Fitting a nanobody to a Bradyrhizobium cyclic nucleotide-binding protein

How do you grip a surface that mixes greasy side chains, charged groups and exposed backbone? Covering nonpolar atoms usually pays, but any polar group cut off from water needs a new partner. That is the problem posed by this site of helices, strands and loops on a cyclic nucleotide-binding domain-containing protein from Bradyrhizobium.

The target: MFLFRRNGVGSSARLRSLRSLYRSFIEQNGPEARARRLLRDWLSPDQRAQFDDEGYFEVTGSHTGRRYRIHQGTMGNVLELDEERQPKTGWCFIPERPLAVGDVMLAQKIALETDEAAVLALAHRFSPRLPSLPRVVRRAY

The starting nanobody: QVQLQESGGGLVQAGGSLRLSCAVSGITFSTNIFYWYRQAPGKQRELVAIIFPSGLTPYADSAKGRFTISRDNTKNTVYLQMDNLKPEDTAVYYCNAVALFEQYWGQGTQVTVSS

Computed backbone of the complex, before any changes:
């Protein structure tokens, strides 16, 4: 075990070169880049095409068969659809730790497709607010 | 490159109104979700409103009925109309989007509501 002491002379040029290589590595292999590649690898060809065209992909819930749109995002990015494929309920999944966007979306996809009931129990519901029809129709008489 | 630039903040009396704008460049505006967050001094940043590409607009309970988020795809701009402002609405307001698998934030615009 023999530690080399740092000297200032040769290490400045070498350090600048190493910093440049490290920045390039991080840009190509950082957490965001790896997560994006992994998510795309797990998407079906149809899901990948949908995401490229629309900015979301659909998944089917393992328990209920309901459909969900997963938009690019980490919070408030999941919409449950009704039988006419219209947004019915929003779902906000809050990860316990900061995660890359692709990892969050992949976790949402996997959880909904394999263990829907358990993951919805941990999510926060929100209304994807459209104006309700007025109740005037029921009183018109 | 992606840029979000907020504007429209300022000082207003309670019961007044402000319209915030967020100019967006560097992403495909029409397919993205946009968010408004706010942060009061000493508090955590909180979600205020969301606008989906479809036009759906969920709101935090504190904003419901008073705030309206909207988008103009021809100007690549997101708006937050804030009506009936209260002193507790005093905060820095931030526009946010996730694009190209990364988070983007504007610089924030200060809103101060006096009693």
């Amino acid at each position: 075990m023999f530690l080399f002491r740092r000297n200032g002379v040769g290490s400045s040029a070498r350090l600048r070169s190493l910093r440049s290589l490290y920045r390039s590595f991080i840009e190509q292999n950082g957490p965001e880049a790896r997560a994006r590649r992994l998510l795309r690898d797990w998407l079906s060809p149809d899901q990948r095409a949908q995401f490229d065209d629309e900015g979301y992909f659909e998944v089917t819930g393992s328990h209920t068969g309901r459909r969900y749109r997963i938009h690019q995002g980490t919070m408030g990015n999941v919409l449950e659809l009704d039988e006419e494929r219209q947004p019915k309920t929003g779902w906000c999944f809050i990860p316990e730790r900061p995660l890359a966007v692709g990892d969050v979306m992949l976790a949402q996809k996997i959880a909904l497709e394999t263990d829907e009931a358990a993951v919805l129990a941990l999510a926060h519901r929100f209304s994807p607010r459209l104006p309700s029809l007025p109740r005037v129709v029921r009183r018109a008489y | 490159q992606v840029q979000l630039q907020e504007s429209g903040g300022g000082l207003v009396q309670a019961g007044g109104s402000l319209r915030l704008s967020c100019a967006v460049s560097g992403i495909t505006f029409s397919t993205n979700i946009f968010y408004w967050y706010r942060q009061a001094p000493g508090k955590q940043r909180e979600l205020v409103a969301i606008i989906f590409p479809s036009g759906l607009t969920p709101y935090a309970d504190s904003a419901k009925g008073r705030f309206t988020i909207s988008r103009d795809n021809t100007k690549n701009t997101v708006y937050l109309q804030m009506d009936n402002l209260k002193p507790e609405d005093t905060a820095v307001y931030y526009c946010n989007a996730v694009a190209l698998f990364e988070q983007y934030w504007g610089q924030g615009t200060q809103v101060t509501v006096s009693s």

All structures and binding effects here are computed, not measured. Residues are numbered sequentially along each chain, not by an antibody scheme. Each step mutates the template, meaning the best nanobody so far.

1. The binder's F101, in CDR3, nestles among target residues R36, L39, F51, V101 and G102, while its backbone hydrogen-bonds to Q72. Is the F101→Q variant a stronger binder? Prediction: no, it is far weaker, with no reliable bound structure. A polar amide probably cannot replace an aromatic ring in this largely nonpolar pocket.

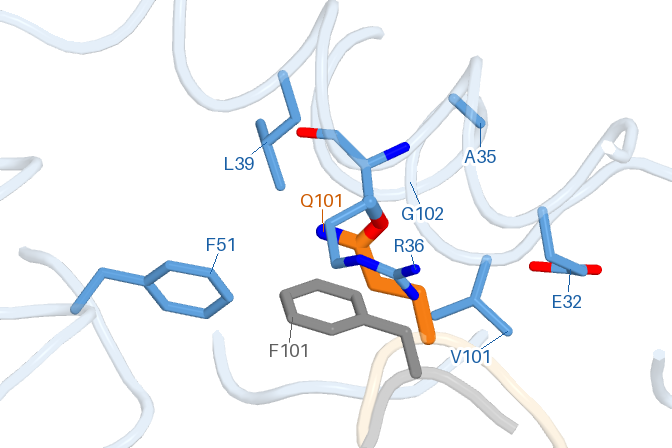
F101→Q, with the old side chain in gray, the new one in orange, and target residues including R36, L39 and F51 in blue. In every panel, a dashed line is a polar contact in that particular model; the description keeps to bonds found in a majority of the models.

2. Also in CDR3, V98 rests against the target's Q72, G73 and V101. Does V98→A compromise binding? Prediction: yes, severely, and the binder's placement becomes uncertain. Trimming valine to alanine likely leaves a gap in the packing.

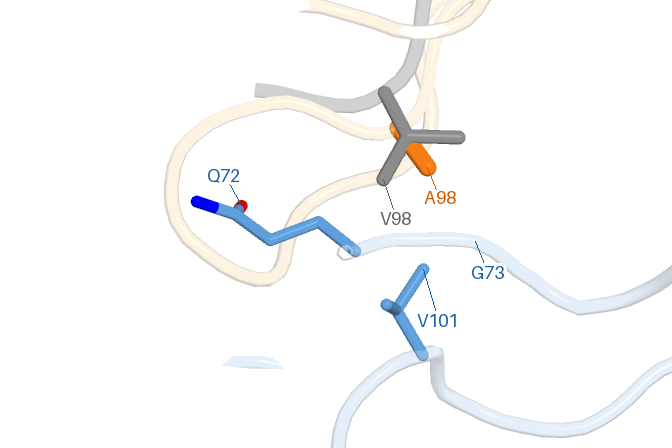
V98→A beside target residues Q72, G73 and V101.

3. In CDR1, I33 touches the target's H71 and N77. True or false: I33→L weakens binding? Prediction: false, binding strengthens, and L33 enters the template. Leucine touches the same residues, so the contacts alone do not explain the gain, though its different branching may fit better.

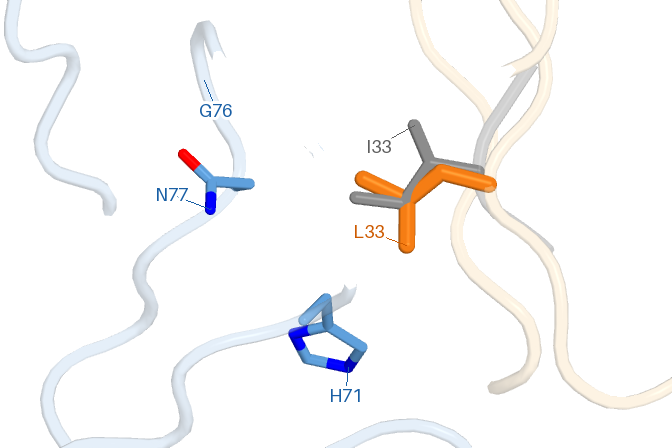
I33→L with target residues H71, G76 and N77.

4. T31, in CDR1, lies against the target's E54. What is T31→K likely to do to binding? Prediction: very little, so T31 stays. Lysine hydrogen-bonds to the backbone of target D53, perhaps merely replacing a bond to water.

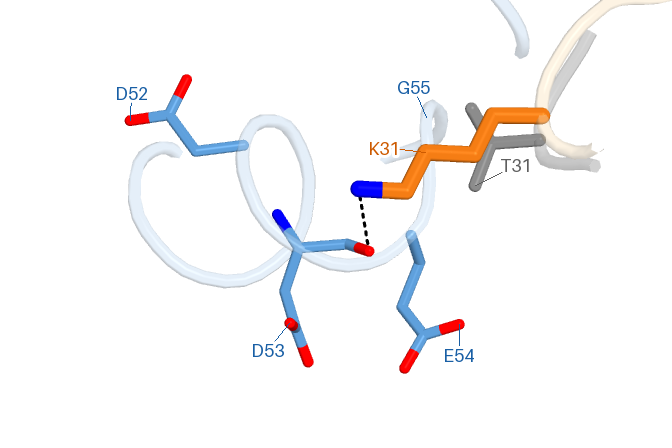
T31→K near target residues D52, D53 and E54.

5. L56, in CDR2, meets the target's P87 and P128, while binder F101 occupies the pocket around target L39 and F51. Which way does binding move with L56→F and F101→Q together? Prediction: sharply downward, with no dependable arrangement of the complex. F101→Q was similarly damaging alone, so this says little about L56→F.

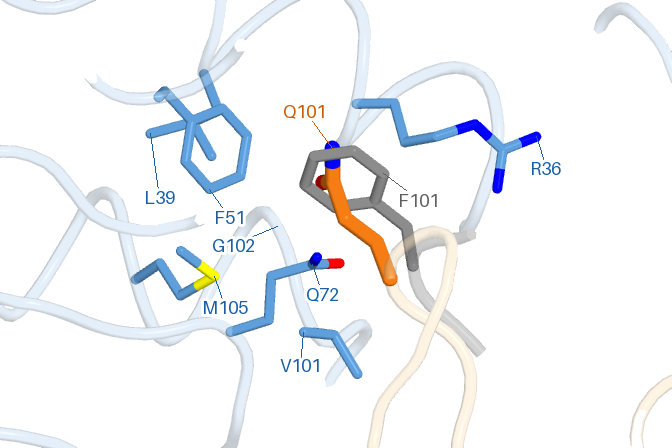
F101→Q among target residues including L39, F51, V101 and M105.

6. T57, in CDR2, only grazes the target's R129. Does T57→W reduce affinity? Prediction: yes, it does, and the template is unchanged. W57 forms a backbone-to-backbone hydrogen bond with R129, which does not explain the loss. The bulky ring may be hard to accommodate in this geometry.

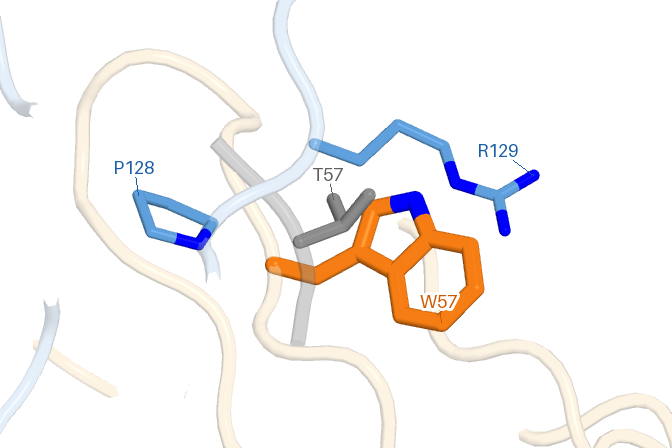
T57→W next to target residues P128 and R129.

7. Its CDR2 neighbor P58 leans on the target's F126. Is the P58→A variant a stronger binder? Prediction: yes, and A58 is carried forward. Alanine keeps the contact, the binder shifts on the target, and binder F52 regains a contact with F126 seen in the starting design. Removing proline's constraint may let the backbone settle more comfortably.

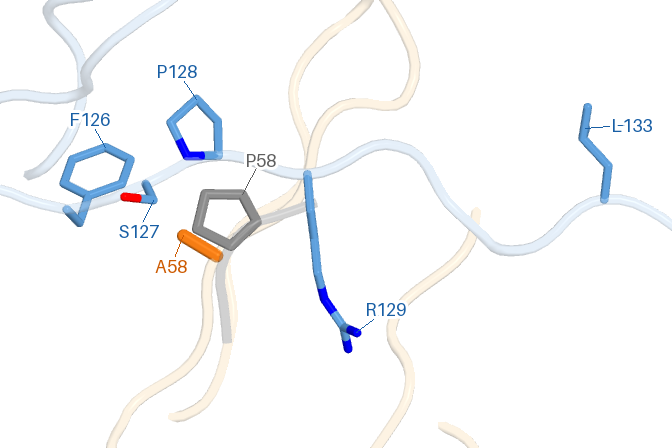
P58→A alongside target residues F126 to R129.

8. Y35, in CDR1, hydrogen-bonds to the backbone of target M75. Does Y35→I compromise binding? Prediction: yes, badly, and no convincing binding position emerges. Isoleucine has neither tyrosine's reach nor its hydroxyl, so losing that bond is a plausible cause.

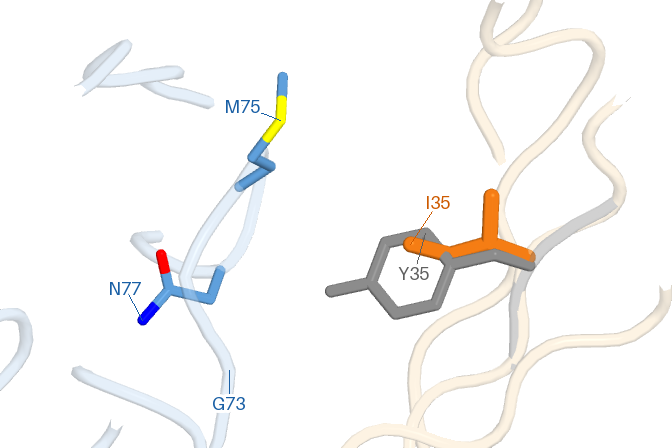
Y35→I overlaid on the template's pose, with target residues G73, M75 and N77.

9. In the template containing A58, T57 already shares a backbone hydrogen bond with the target's R129. True or false: T57→W weakens this binder? Prediction: false, it binds more strongly, and W57 is kept. Tryptophan preserves the bond, lies against R129 and hydrogen-bonds to the backbone of target L130, while binder L56 loses touch with R129. This reverses step 6, probably because the shift from P58→A puts the ring where it can be useful.

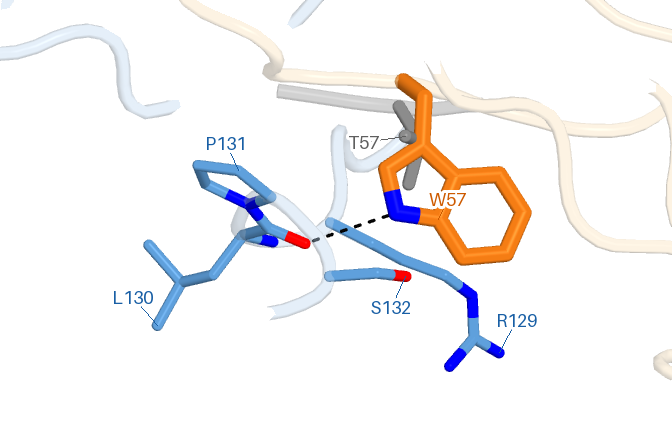
T57→W with target residues R129, L130 and P131.

10. Back in CDR1, L33 sits against the target's H71 and N77. What is L33→R likely to do to binding? Prediction: greatly diminish it, leaving no trustworthy model of the complex. Arginine is probably too long, and its charge too costly to bury here.

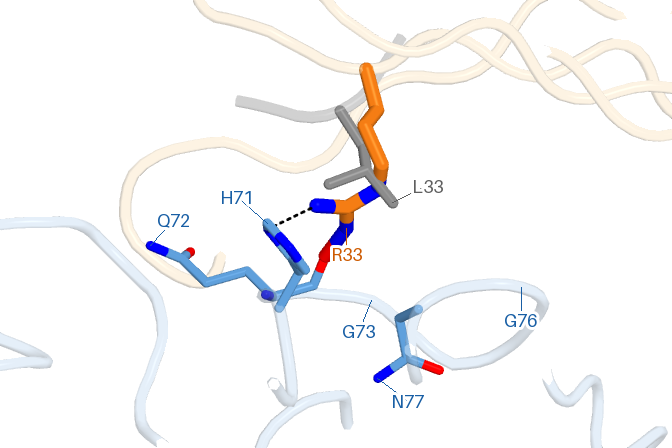
L33→R near target residues H71, Q72 and N77.

11. Binder L33 contacts target H71 and N77, and binder W57 engages target R129 and L130. Which way does binding go with L33→V plus W57→L? Prediction: downward, so neither is kept. Valine retains H71 but loses N77. Leucine keeps the R129 interactions and adds target P131 but loses the bond to L130, while binder L56 regains R129. Either loss could matter, and the pair does not separate them.

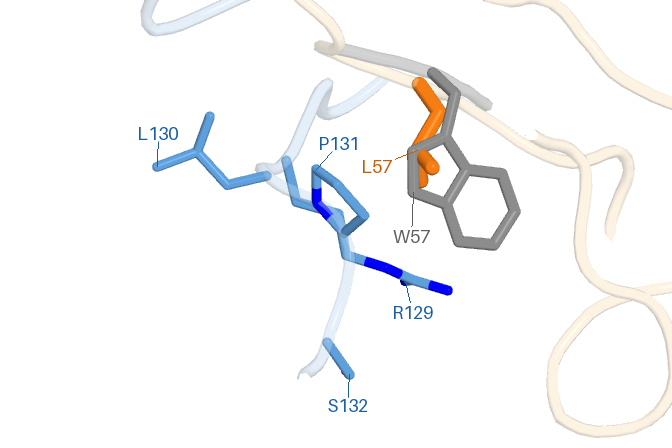
W57→L beside target residues R129, L130 and P131.

12. The binder's T31 still rests on target E54. Does T31→R reduce affinity? Prediction: no, it leaves it about as is, and threonine remains. Arginine contacts target D53 and hydrogen-bonds to the backbones of D52 and D53. As with lysine, the new bonding may only repay the cost of displacing water and restraining a flexible chain.

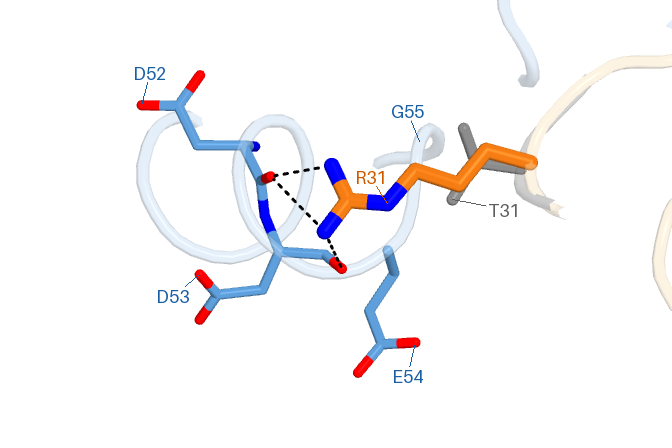
T31→R with target residues D52, D53 and E54.

13. A99, in CDR3, just brushes the target's Q72. Is the A99→D variant a stronger binder? Prediction: no, it binds about as well and is not adopted. Aspartate only skims target Q72 and V101, but its neighbors trade partners. Binder L100 gains contacts with target R36 and L39, including a backbone hydrogen bond to R36. Meanwhile, binder V98 loses target Q72, and F101 loses target L39 and F51. These changes may cancel out.

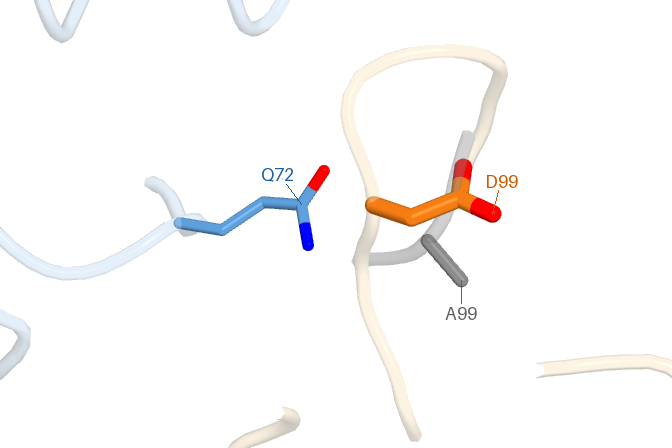
A99→D next to target residue Q72.

14. In CDR2, L56 touches the target's P87, P128 and L130, while Y59 lies against target R129 and hydrogen-bonds to it. Do L56→Y and Y59→E together compromise binding? Prediction: no, they improve it, and both join the template. Y56 keeps leucine's partners and extends to target R129 and P131, while E59 forms a salt bridge with R129. Broader packing, charge pairing or both could be responsible.

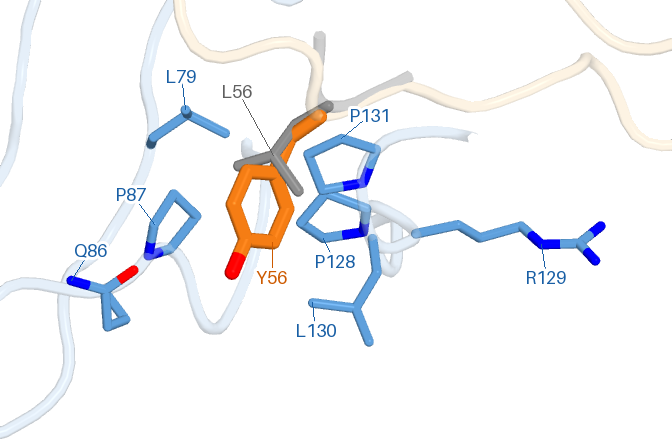
L56→Y among target residues including P87, P128, R129 and P131.

15. E102, in CDR3, hardly reaches the target's V101. True or false: E102→D weakens binding? Prediction: false, binding barely shifts, and E102 stays. Aspartate sits near the target's like-charged E32, but water may screen the repulsion.

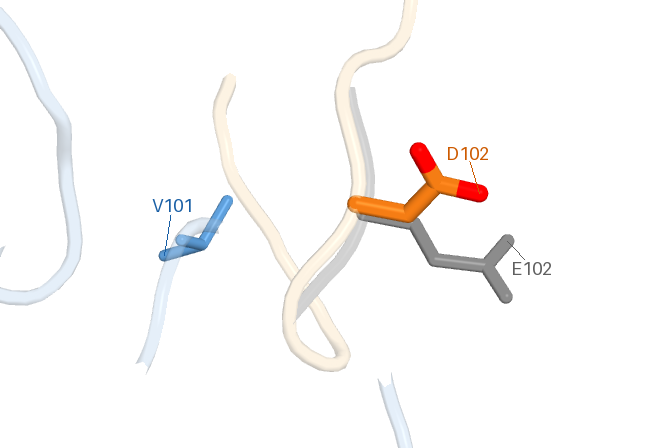
E102→D near target residue V101.

16. F52, in CDR2, presses against the target's H71, N77, L79 and F126. What is F52→E likely to do to binding? Prediction: diminish it drastically, with no well-defined docking position. Glutamate likely gives up the ring's broad packing while pushing a charge against nonpolar side chains.

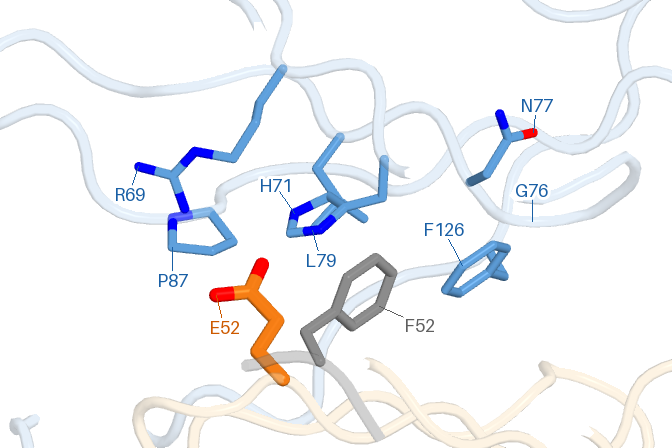
F52→E with target residues including H71, N77, L79 and F126.

17. L100, in CDR3, hydrogen-bonds through its backbone to the target's Q72. In which direction does L100→F move binding? Prediction: neither, to any clear degree, so leucine is retained. Phenylalanine makes the same bond, suggesting that the backbone matters more here than the side chain.

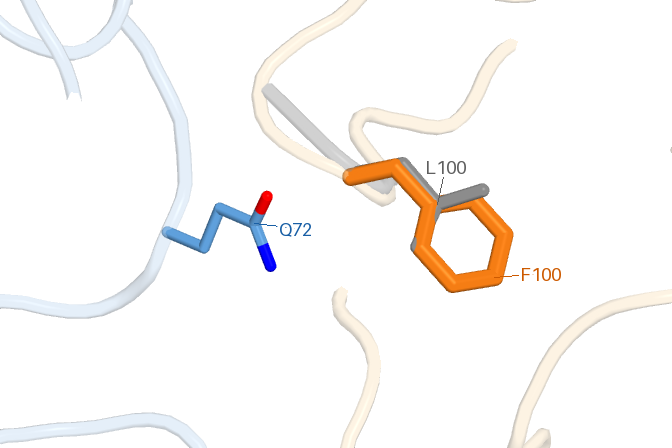
L100→F beside target residue Q72.

The best design is the template from step 14, which carries I33→L, L56→Y, T57→W, P58→A and Y59→E. Its interface is modelled with confidence, and it is predicted to bind far better than the starting nanobody.

Its sequence: QVQLQESGGGLVQAGGSLRLSCAVSGITFSTNLFYWYRQAPGKQRELVAIIFPSGYWAEADSAKGRFTISRDNTKNTVYLQMDNLKPEDTAVYYCNAVALFEQYWGQGTQVTVSS

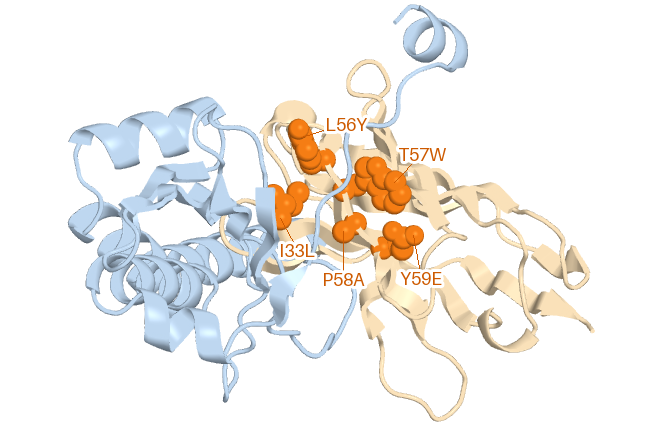
The whole final complex, with the target in pale blue, the binder in pale orange and the mutated side chains as orange spheres.

So what does this target want? The predictions favor a core of well-fitted, mostly nonpolar binder side chains. That means phenylalanine at 101 for the target's helical pocket, valine at 98 against target G73 and V101, phenylalanine at 52 over target L79 and F126, and leucine at 33 against target H71 and N77. Tyrosine at 35 adds a hydrogen bond to the backbone of target M75.

Along the target's loop from F126 to P131, the predictions favor alanine at binder position 58, tryptophan at 57 once that alanine is present, and tyrosine at 56 paired with glutamate at 59. They argue against introducing charge at 33 or 52, making 101 polar, or shortening 35 or 98. The substitutions tried at 31, 99, 100 and 102 offer no clear predicted benefit, even where they add hydrogen bonds.